Questions and answers on a nanobody against a Dabb family protein

The target is a Dabb family protein from Aeromonas simiae; the stretch shown may be one domain of it.

Target sequence: MIRQILLIEFAPATQSAEVAALRSAFLALPRQVPGVLSVECGIGDRPQEQGFSHSVLLTFADEAARLRCLNHPDRLALEAQLSRCTSRLAVFDYTLYPDDRVGTEQGG

Starting nanobody sequence: DVQLVESGGGLVQPGGSLRLSCAASESDLYLYDMAWYRQGPGEQRELVAVISSRGGTDYADSVKGRFTISRDNAKNMVYLLMSNLRPEDTAVYYCNRPFFTPWGQGTQVTVSS

A model of the two together, with the target as the first chain:
Amino acid sequence: MIRQILLIEFAPATQSAEVAALRSAFLALPRQVPGVLSVECGIGDRPQEQGFSHSVLLTFADEAARLRCLNHPDRLALEAQLSRCTSRLAVFDYTLYPDDRVGTEQGG
Amino acid sequence: DVQLVESGGGLVQPGGSLRLSCAASESDLYLYDMAWYRQGPGEQRELVAVISSRGGTDYADSVKGRFTISRDNAKNMVYLLMSNLRPEDTAVYYCNRPFFTPWGQGTQVTVSS
Repeated sequence: MIRQILLIEFAPATQSAEVAALRSAFLALPRQVPGVLSVECGIGDRPQEQGFSHSVLLTFADEAARLRCLNHPDRLALEAQLSRCTSRLAVFDYTLYPDDRVGTEQGG
Repeated sequence: DVQLVESGGGLVQPGGSLRLSCAASESDLYLYDMAWYRQGPGEQRELVAVISSRGGTDYADSVKGRFTISRDNAKNMVYLLMSNLRPEDTAVYYCNRPFFTPWGQGTQVTVSS
């Protein structure tokens, strides 16, 4: 599985309707792009300390799914809108290997 | 700041070929996904090909089988080999990293008889 983390600082002039539209567009990706397994959108609890107020966490089945997402028209439109609304954006991709996580399983 | 310079465009007849080049000012291009985009007259910019930092590729359906994206990390270059060109491939072509805001000037490809 592949994870992508976005940390977002919106430009001061960004309207709440624009933020809501971006959130909706990100949350729609699993239905639009085969192999996007999940999308989570977060609002930071203490944004003033880190300069980022919002996050997006995407999970892809594999590298092919991640590239398919990058190449998808709906993702390209979302990236263009995001670039117009942000003063700072950090993007961090990584492969999640089985040994990179410990979790609680049902019955475990 | 990264500067990306596209070149290799021109006028070509239908069925012809062109190779576009993308040069980056930074020597660490190999760390990034890179993509070719195009924008036709009166159209929105669209992605045509992407190549991952690990060498995986993907293509828009409209160019699949005709275009090949490649990279030469030693030369800090990305290429787009376009074959069997059609009039609808006429556009300004840009290379960029996904999420990267600055765009270059692009290189014009014109396919006409």

Every structure and every verdict on binding here comes from computed prediction; nothing was measured.

1. Counting straight along the binder chain, Phe99 sits in CDR3, where it packs on the target's Leu6, Arg75, Glu79, Leu82, Leu89 and Val91. Does tryptophan in place of Phe99 help or hurt the starting design's binding to the target? It helps, and the predicted gain is large. Trp99 keeps most of that patch, gives up Leu89, and adds the target's Phe26 along with a hydrogen bond from its own backbone to Glu79. The binder's Tyr37 also gains a hydrogen bond to Glu79. A likely reason is the larger aromatic surface, which suits a mostly nonpolar patch. Trp99 is carried forward.

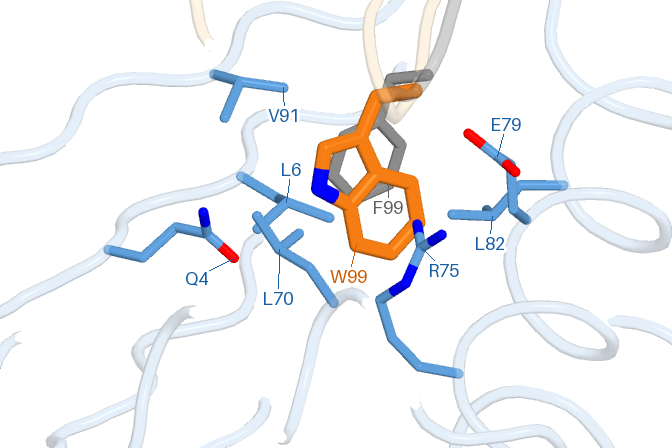
Tryptophan in place of Phe99, with the old side chain in gray, the new one in orange and target residues including Leu6, Glu79, Leu82 and Val91 in blue. Throughout, dashed lines are the polar contacts of just the one model drawn; the text follows the consensus of the predictions, so the two can differ.

2. In CDR2, the binder's Ser52 hydrogen-bonds to the target's Glu63 and packs on Leu67, while Asp58 packs on Leu67 and Arg68 and hydrogen-bonds to Asn71. What happens to binding when the binder carries histidine in place of Ser52 and phenylalanine in place of Asp58? It probably deteriorates, by a wide margin. The model finds no placement it trusts, so there are no new contacts to read. Phenylalanine's side chain cannot hydrogen-bond to Asn71, which may contribute, but the two mutations came together and neither can be blamed alone. The best design so far keeps Ser52 and Asp58.

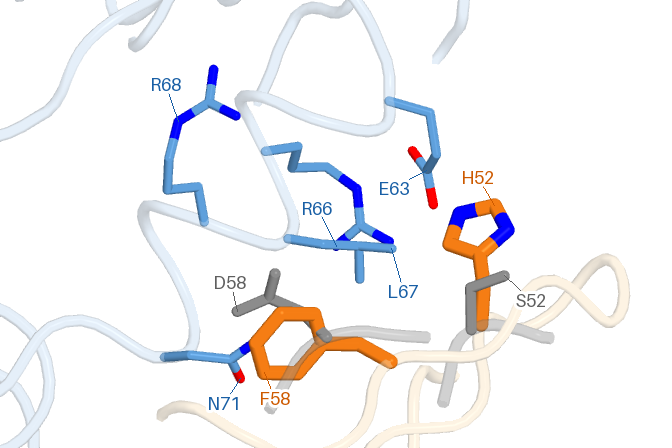
Histidine in place of Ser52 and phenylalanine in place of Asp58, near the target's Glu63, Leu67 and Asn71.

3. The binder's Asp33, in CDR1, forms a salt bridge with the target's Arg66 and packs on Leu70, though it also lies near the like-charged Asp93. Trp99 holds the nonpolar patch described above. True or false: compared with the best design so far, glutamate in place of Asp33 plus leucine in place of Trp99 changes binding very little? False; binding is predicted to deteriorate greatly. The interface is no longer modelled with confidence. Glutamate keeps the negative charge but is longer, and leucine is smaller and has no aromatic ring. Either change could matter, and this variant does not separate them. Neither is kept.

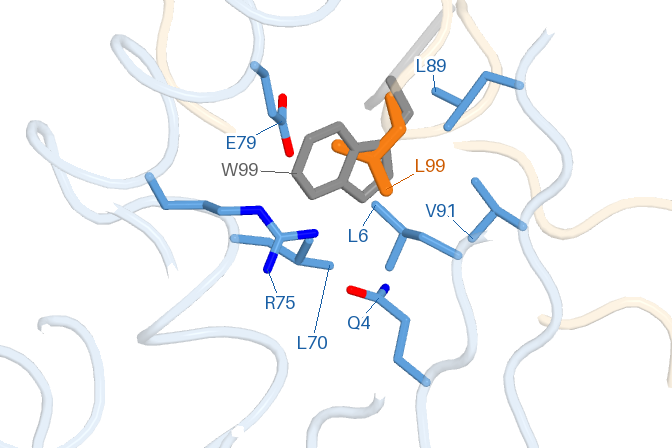
Leucine in place of Trp99, from the variant that also changes Asp33, near the target's Leu6, Arg75, Glu79 and Val91.

4. Ser52 still has its hydrogen bond to the target's Glu63 and its packing on Leu67, while the neighboring CDR2 residue Gly56 only grazes Leu67. Can glycine in place of Ser52 and aspartate in place of Gly56 be made together without worrying about losing binding? Yes, binding should improve, by a clear step. Gly52 makes only slight contact with Glu63, Arg66 and Leu67. Asp56 packs on Glu63 despite their like charges. Elsewhere, the binder's Val50 gains packing on Leu70 and Asn71, and Asp58 packs on Asn71, while Tyr37 loses its hydrogen bond to Glu79. The smaller residue at 52 may let the loop sit closer, but the credit belongs to the pair. Both mutations are carried forward.

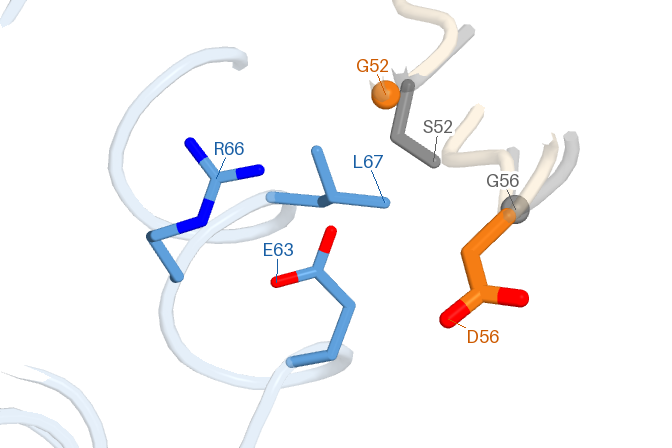
Glycine in place of Ser52 and aspartate in place of Gly56, near the target's Glu63, Arg66 and Leu67.

5. Gly52 now just brushes the target's Glu63, Arg66 and Leu67, and Asp58 packs on Leu67 and Asn71 while hydrogen-bonding to Asn71. Is binding enhanced by the variant with histidine in place of Gly52 and phenylalanine in place of Asp58? No, it is predicted to be strongly diminished. Confidence in the binding pose is lost again. As before, phenylalanine cannot replace the side-chain hydrogen bond of Asp58, and histidine adds bulk where glycine has none. The effects remain entangled, and the best design so far is unchanged.

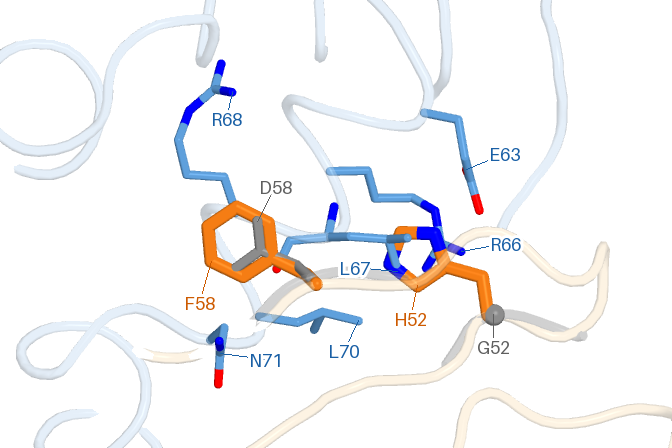
Histidine in place of Gly52 and phenylalanine in place of Asp58, laid onto the earlier design's pose near the target's Glu63, Leu67 and Asn71.

6. Gly52 has no side chain and makes only light contact with the target's Glu63, Arg66 and Leu67. How does arginine in place of Gly52, on its own, alter the interaction between binder and target? The interaction is expected to be greatly diminished. The model offers no dependable interface for this variant. Arg52 could in principle attract Glu63, but it is long and carries the same charge as nearby Arg66, so size and repulsion are plausible causes. Gly52 stays.

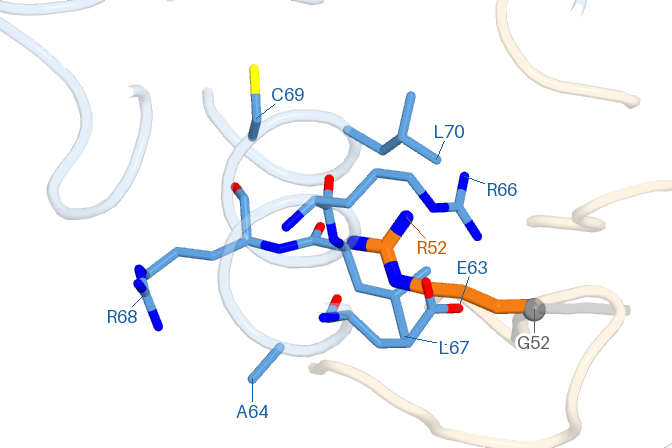
Arginine in place of Gly52, laid onto the earlier design's pose near the target's Glu63, Arg66, Leu67 and Arg68.

7. Gly52 touches the target lightly, and Asp58 packs on Leu67 and Asn71 with a hydrogen bond to Asn71. Does isoleucine in place of Gly52 together with alanine in place of Asp58 help or hurt binding? It hurts, with a large predicted loss. Ile52 packs on the target's Glu63, while Ala58 keeps only Leu67. The binder also loses Tyr37's packing on Leu76, Val50's on Asn71 and a backbone hydrogen bond from Phe100 to Glu79. Alanine's side chain cannot hydrogen-bond, which probably explains the lost bond to Asn71, though not necessarily the whole decline. Neither mutation is kept.

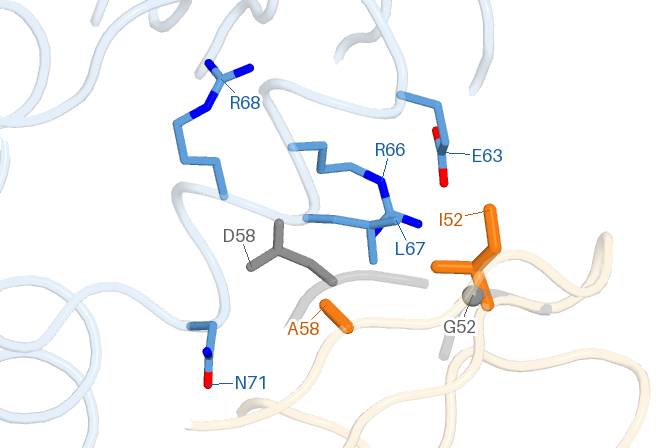
Isoleucine in place of Gly52 and alanine in place of Asp58, near the target's Glu63, Leu67 and Asn71.

8. The binder's Tyr59, at the end of CDR2, makes only slight contact with the target's Asn71. What happens to binding when the binder carries lysine in place of Tyr59? It probably stays level. Lys59 makes a hydrogen bond to Asn71, but through its backbone rather than its side chain. That suggests the side chain here contributes little, so trading an aromatic ring for a positive charge costs little. With no predicted gain, the best design so far keeps Tyr59.

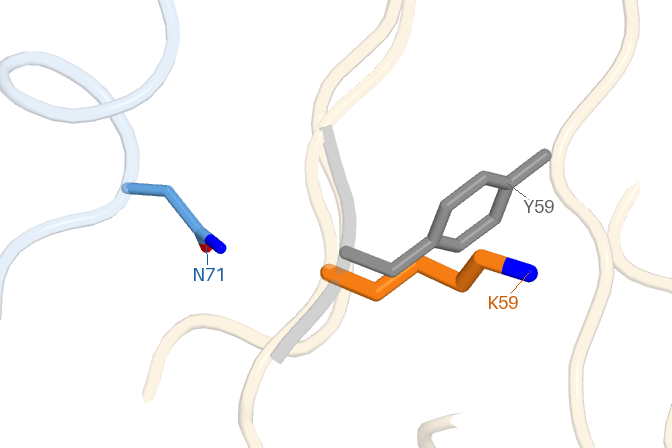
Lysine in place of Tyr59, near the target's Asn71.

9. By now the binder's Trp99 packs on the target's Leu6, Phe26, Arg75, Leu78, Glu79, Leu82, Leu89 and Val91, and its backbone hydrogen-bonds to Glu79. Thr101, also in CDR3, merely brushes Ser83. True or false: glutamate in place of Trp99 with asparagine in place of Thr101 changes binding very little, compared with the best design so far? False; binding is predicted to deteriorate greatly. No reliable interface remains in the model. Glutamate brings a negative charge into a largely nonpolar patch and close to the target's own Glu79, a likely cause, though Asn101 came with it. Both are dropped.

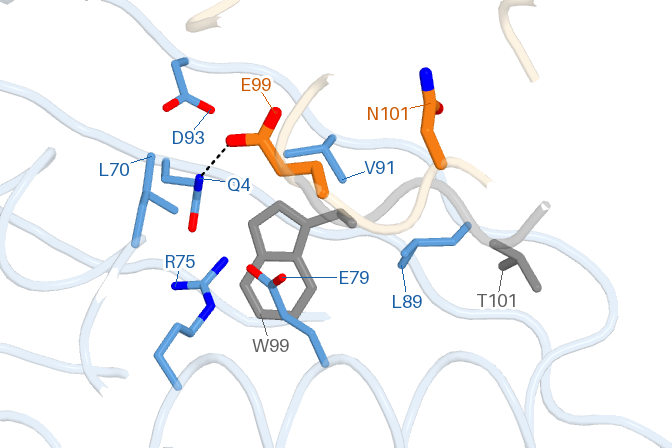
Glutamate in place of Trp99 and asparagine in place of Thr101, near the target's Arg75, Glu79, Leu89 and Val91.

10. Gly52 again makes only glancing contact, and Asp58 packs on the target's Leu67 and Asn71 and hydrogen-bonds to Asn71. Can serine in place of Gly52 and tyrosine in place of Asp58 be made without worrying about losing binding? No, binding likely drops a long way. Ser52 finds no lasting partner, and Tyr58 keeps Leu67 but loses Asn71. Trp99 gains a hydrogen bond to the target's Gln4, yet Asp33 loses Leu70, Val50 loses Asn71 and Asp56 loses Glu63. Tyrosine is much larger than aspartate and uncharged, so it may fit poorly beside Asn71. The pair is not carried forward, and its effects cannot be divided.

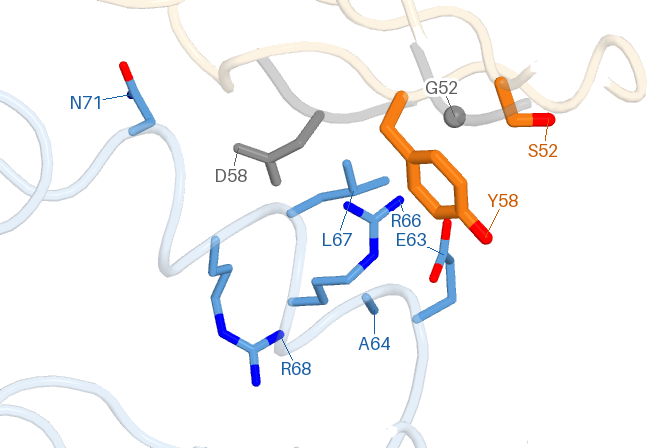
Serine in place of Gly52 and tyrosine in place of Asp58, near the target's Glu63, Leu67, Arg68 and Asn71.

11. Trp99 has its broad packing from the target's Leu6 and Phe26 across to Leu89 and Val91, plus the backbone hydrogen bond to Glu79. Is binding enhanced by the variant with leucine in place of Trp99 and nothing else changed? No, it is predicted to be strongly diminished. Leu99 still packs on Glu79, Leu89 and Val91, but loses Leu6, Phe26, Arg75, Leu78, Leu82 and the backbone bond. Val50 and Phe100 lose contacts too. Leucine is nonpolar, so polarity is not the problem; its smaller size and missing ring probably are. Trp99 stays.

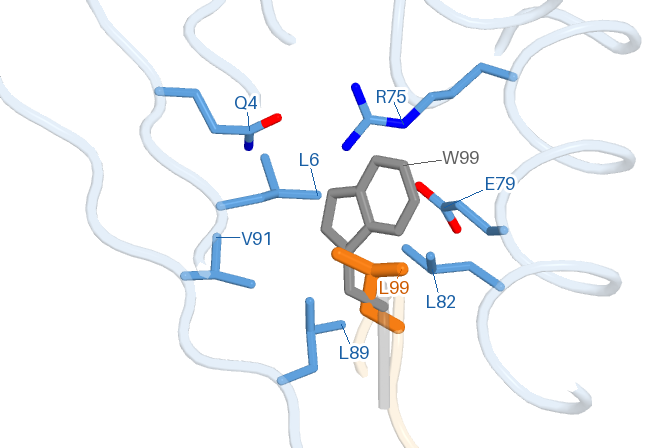
Leucine in place of Trp99, near the target's Leu6, Glu79, Leu82, Leu89 and Val91.

12. Asp56 packs on the target's Glu63, although both are negatively charged. How does proline in place of Asp56 alter the interaction? The interaction is predicted to be diminished, clearly but less drastically than in many of the variants above. Pro56 still packs on Glu63 and removes the like charge, so these local contacts do not explain the loss. Farther away, Val50 no longer packs on Leu70, and Phe100 loses its backbone hydrogen bond to Glu79. Asp56 is retained.

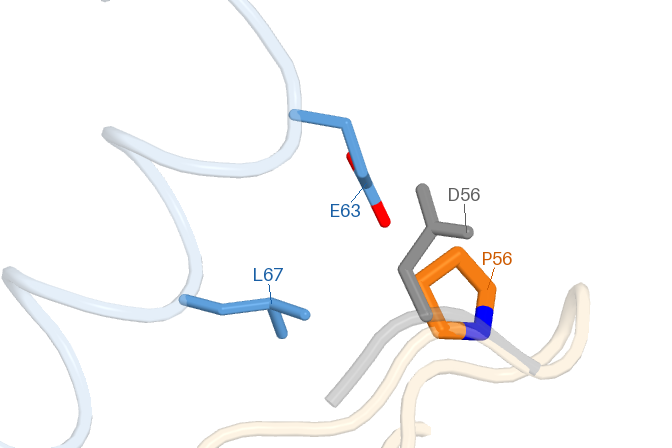
Proline in place of Asp56, near the target's Glu63 and Leu67.

13. At the start of the CDR3 tip, the binder's Arg97 lightly touches the target's Glu79, and Pro98 lightly touches Leu70, Arg75 and Glu79. Does isoleucine in place of Arg97 plus tyrosine in place of Pro98 help or hurt binding? It hurts, and the predicted loss is large. The model can no longer place the binder with confidence. Isoleucine removes a positive charge near Glu79, and tyrosine is bulkier than proline right beside Trp99. Either may disturb the loop, but the variant cannot say which. Both original residues stay.

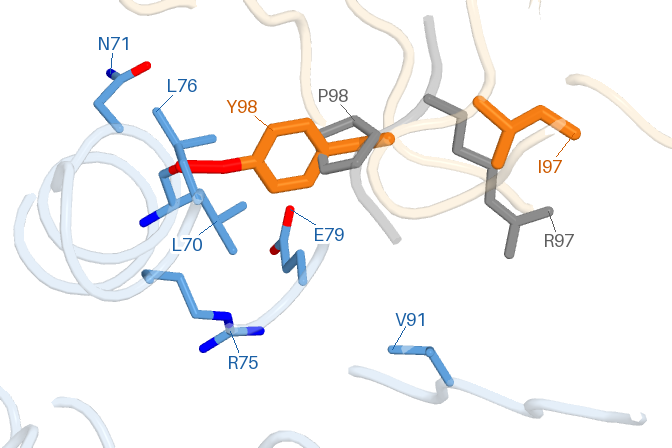
Isoleucine in place of Arg97 and tyrosine in place of Pro98, near the target's Leu70, Arg75, Leu76 and Glu79.

14. Asp56 packs on the target's Glu63, and Trp99 fills the nonpolar patch while its backbone bonds to Glu79. What happens to binding when the binder carries glycine in place of Asp56 and phenylalanine in place of Trp99, both residues of the starting design? It probably deteriorates, and greatly. Gly56 only skims Leu67. Phe99 keeps Leu6, Arg75, Glu79, Leu82, Leu89 and Val91 but loses Phe26, Leu78 and the backbone bond, and Phe100's backbone bond to Glu79 goes too. Phenylalanine's smaller aromatic surface fits the pattern seen at this position, though the loss is shared with Gly56. Asp56 and Trp99 remain.

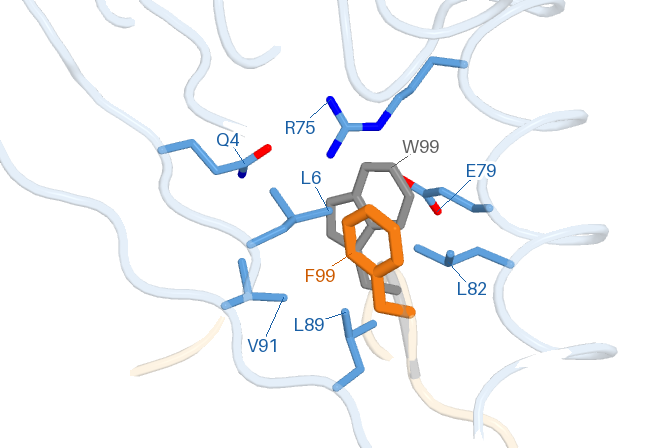
Phenylalanine in place of Trp99, from the variant that also changes Asp56, near the target's Leu6, Glu79, Leu82 and Leu89.

15. The binder's Met34, in CDR1, has no steady contact with the target, whereas Arg54, in CDR2, forms a salt bridge with Glu63. True or false: isoleucine in place of Met34 with tyrosine in place of Arg54 changes binding very little, compared with the best design so far? False; binding is predicted to improve, by a clear step. Neither Ile34 nor Tyr54 holds a steady target contact. Trp99 gains a hydrogen bond to Gln4 but loses Leu89, Val50 loses Leu70, and Phe100 loses its backbone bond to Glu79. The contacts do not explain the gain; they show only that the salt bridge is dispensable in this setting. Both mutations are carried forward together.

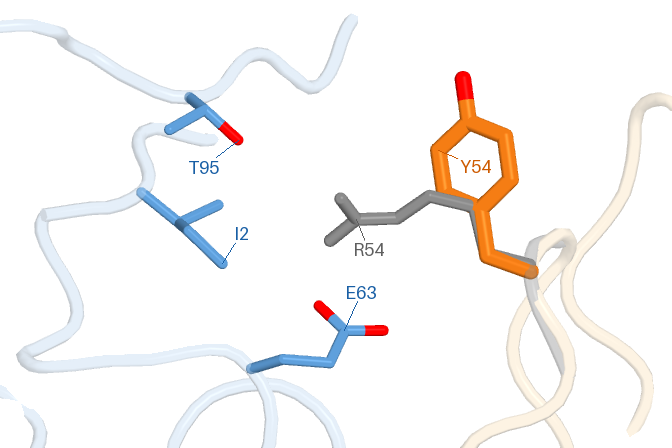
Tyrosine in place of Arg54, from the variant that also changes Met34, near the target's Ile2, Glu63 and Thr95.

16. Pro98 packs on the target's Leu70. Trp99 hydrogen-bonds to Gln4, packs across the patch from Leu6 to Val91, and bonds to Glu79 through its backbone. Can histidine in place of Pro98 and arginine in place of Trp99 be made without worrying about losing binding? No, binding likely drops sharply. The model gives no trustworthy interface. Arginine could be drawn to Glu79, but it places a positive charge near the target's Arg75 and lacks tryptophan's nonpolar rings. That is a probable cause, with His98 as a possible partner in the loss. Neither is kept.

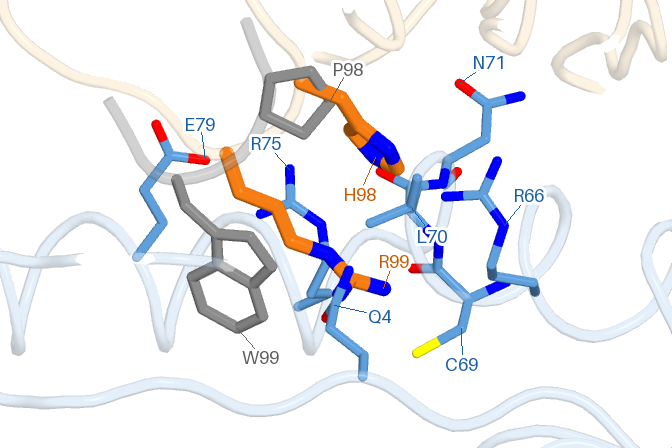
Histidine in place of Pro98 and arginine in place of Trp99, laid onto the earlier design's pose near the target's Gln4, Leu70, Arg75 and Glu79.

17. Asp33 has its salt bridge with the target's Arg66 and packs on Leu70, with like-charged Asp93 nearby. Asp58 packs on Leu67, Arg68 and Asn71 and hydrogen-bonds to Asn71. Is binding enhanced by the variant with threonine in place of Asp33 and glutamine in place of Asp58? No, it is predicted to be strongly diminished. The interface cannot be modelled with confidence. Threonine is uncharged and cannot form the salt bridge with Arg66. Glutamine is still polar, but longer and neutral. The losses may add up, and their shares are unknown. Both aspartates stay.

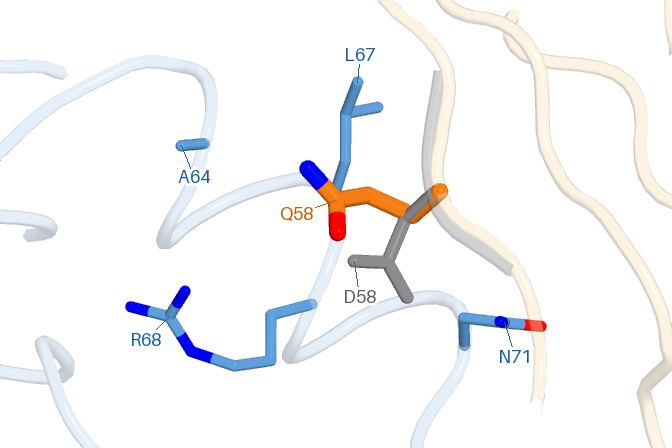
Glutamine in place of Asp58, from the variant that also changes Asp33, laid onto the earlier design's pose near the target's Leu67, Arg68 and Asn71.

18. Gly52 still only brushes the target's Glu63, Arg66 and Leu67, but Tyr54 now stands nearby instead of Arg54. How does arginine in place of Gly52 alter the interaction in this new setting? The interaction is again predicted to be greatly diminished, with no pose the model trusts. Removing the positive charge at 54 does not make Arg52 acceptable, so its own length and its charge near Arg66 remain the likelier problems. Gly52 is kept.

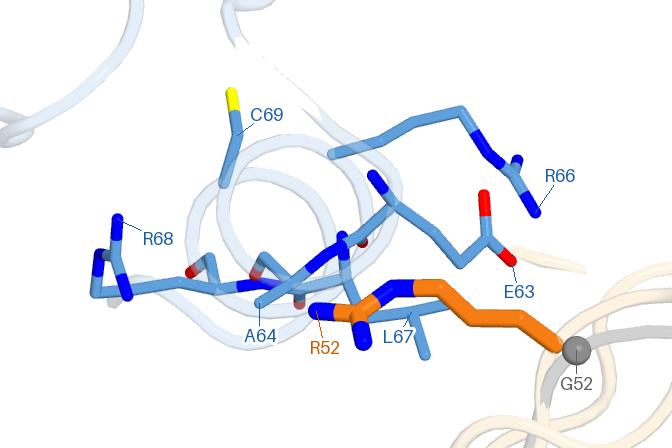
Arginine in place of Gly52, laid onto the earlier design's pose near the target's Glu63, Arg66, Leu67 and Arg68.

19. Gly52 makes its usual light contact, and Asp56 packs on the target's Glu63. Does serine in place of Gly52 with tyrosine in place of Asp56 help or hurt binding? It hurts, with a large predicted loss. Yet Ser52 hydrogen-bonds to Glu63 and packs on Leu67, Tyr56 packs on Glu63, Tyr37 regains its hydrogen bond to Glu79, and Tyr59's backbone bonds to Asn71. Against that, Asp33 loses Leu70, Leu47 loses His72 and Val50 loses Asn71. The contacts do not settle why the balance falls so far. Neither mutation is kept.

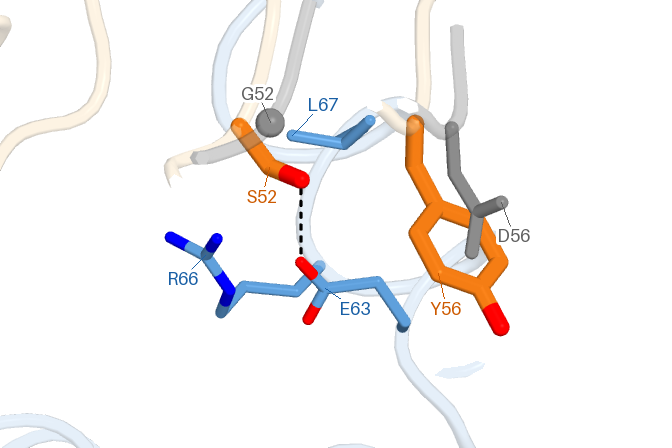
Serine in place of Gly52 and tyrosine in place of Asp56, near the target's Glu63, Arg66 and Leu67.

The overall best design is therefore the one carrying Ile34, Gly52, Tyr54, Asp56 and Trp99, and it is predicted to bind far better than the starting design.

Final nanobody sequence: DVQLVESGGGLVQPGGSLRLSCAASESDLYLYDIAWYRQGPGEQRELVAVIGSYGDTDYADSVKGRFTISRDNAKNMVYLLMSNLRPEDTAVYYCNRPWFTPWGQGTQVTVSS

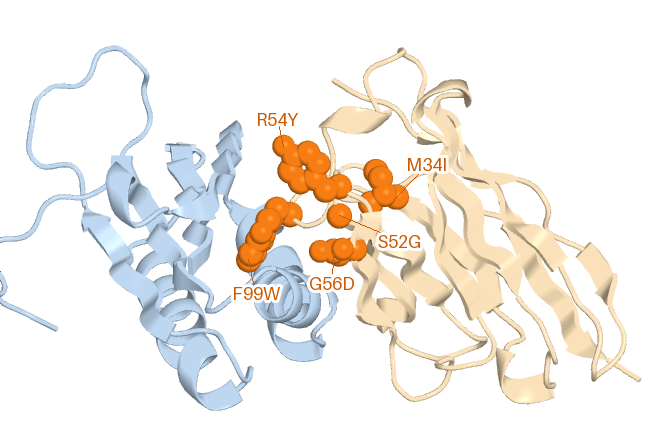
The whole final complex, with the target in pale blue, the binder in pale orange and the side chains that differ from the start as orange spheres.

What does this target want from a binder? The predictions favor a large, nonpolar aromatic residue at position 99, set against the target's Leu6, Phe26, Leu78, Leu82 and Val91. Tryptophan is the clearest case: it improves on phenylalanine by itself, and leucine by itself loses heavily. Glutamate and arginine also fare badly there, though always with a second mutation.

At position 52 they favor something very small. Arginine alone fails in two settings, and histidine and isoleucine fail in company. Serine is workable in the early design but does poorly when it returns alongside other changes. At 56, aspartate is preferred to proline despite its closeness to Glu63; glycine and tyrosine were tried there only in combinations.

Aspartate looks worth keeping at 33, facing Arg66, and at 58, beside Asn71. Every variant that replaces either one loses heavily, but none changes it alone, so this advice is tentative. The same caution applies to Pro98. Position 59 appears tolerant, at least of lysine, and the salt bridge from Arg54 can be given up when Tyr54 arrives with Ile34.

What should be avoided? Chiefly, charge or lost bulk at 99 and a long, positive side chain at 52. Nor should contacts simply be counted, since a variant can gain several and still be predicted to bind worse.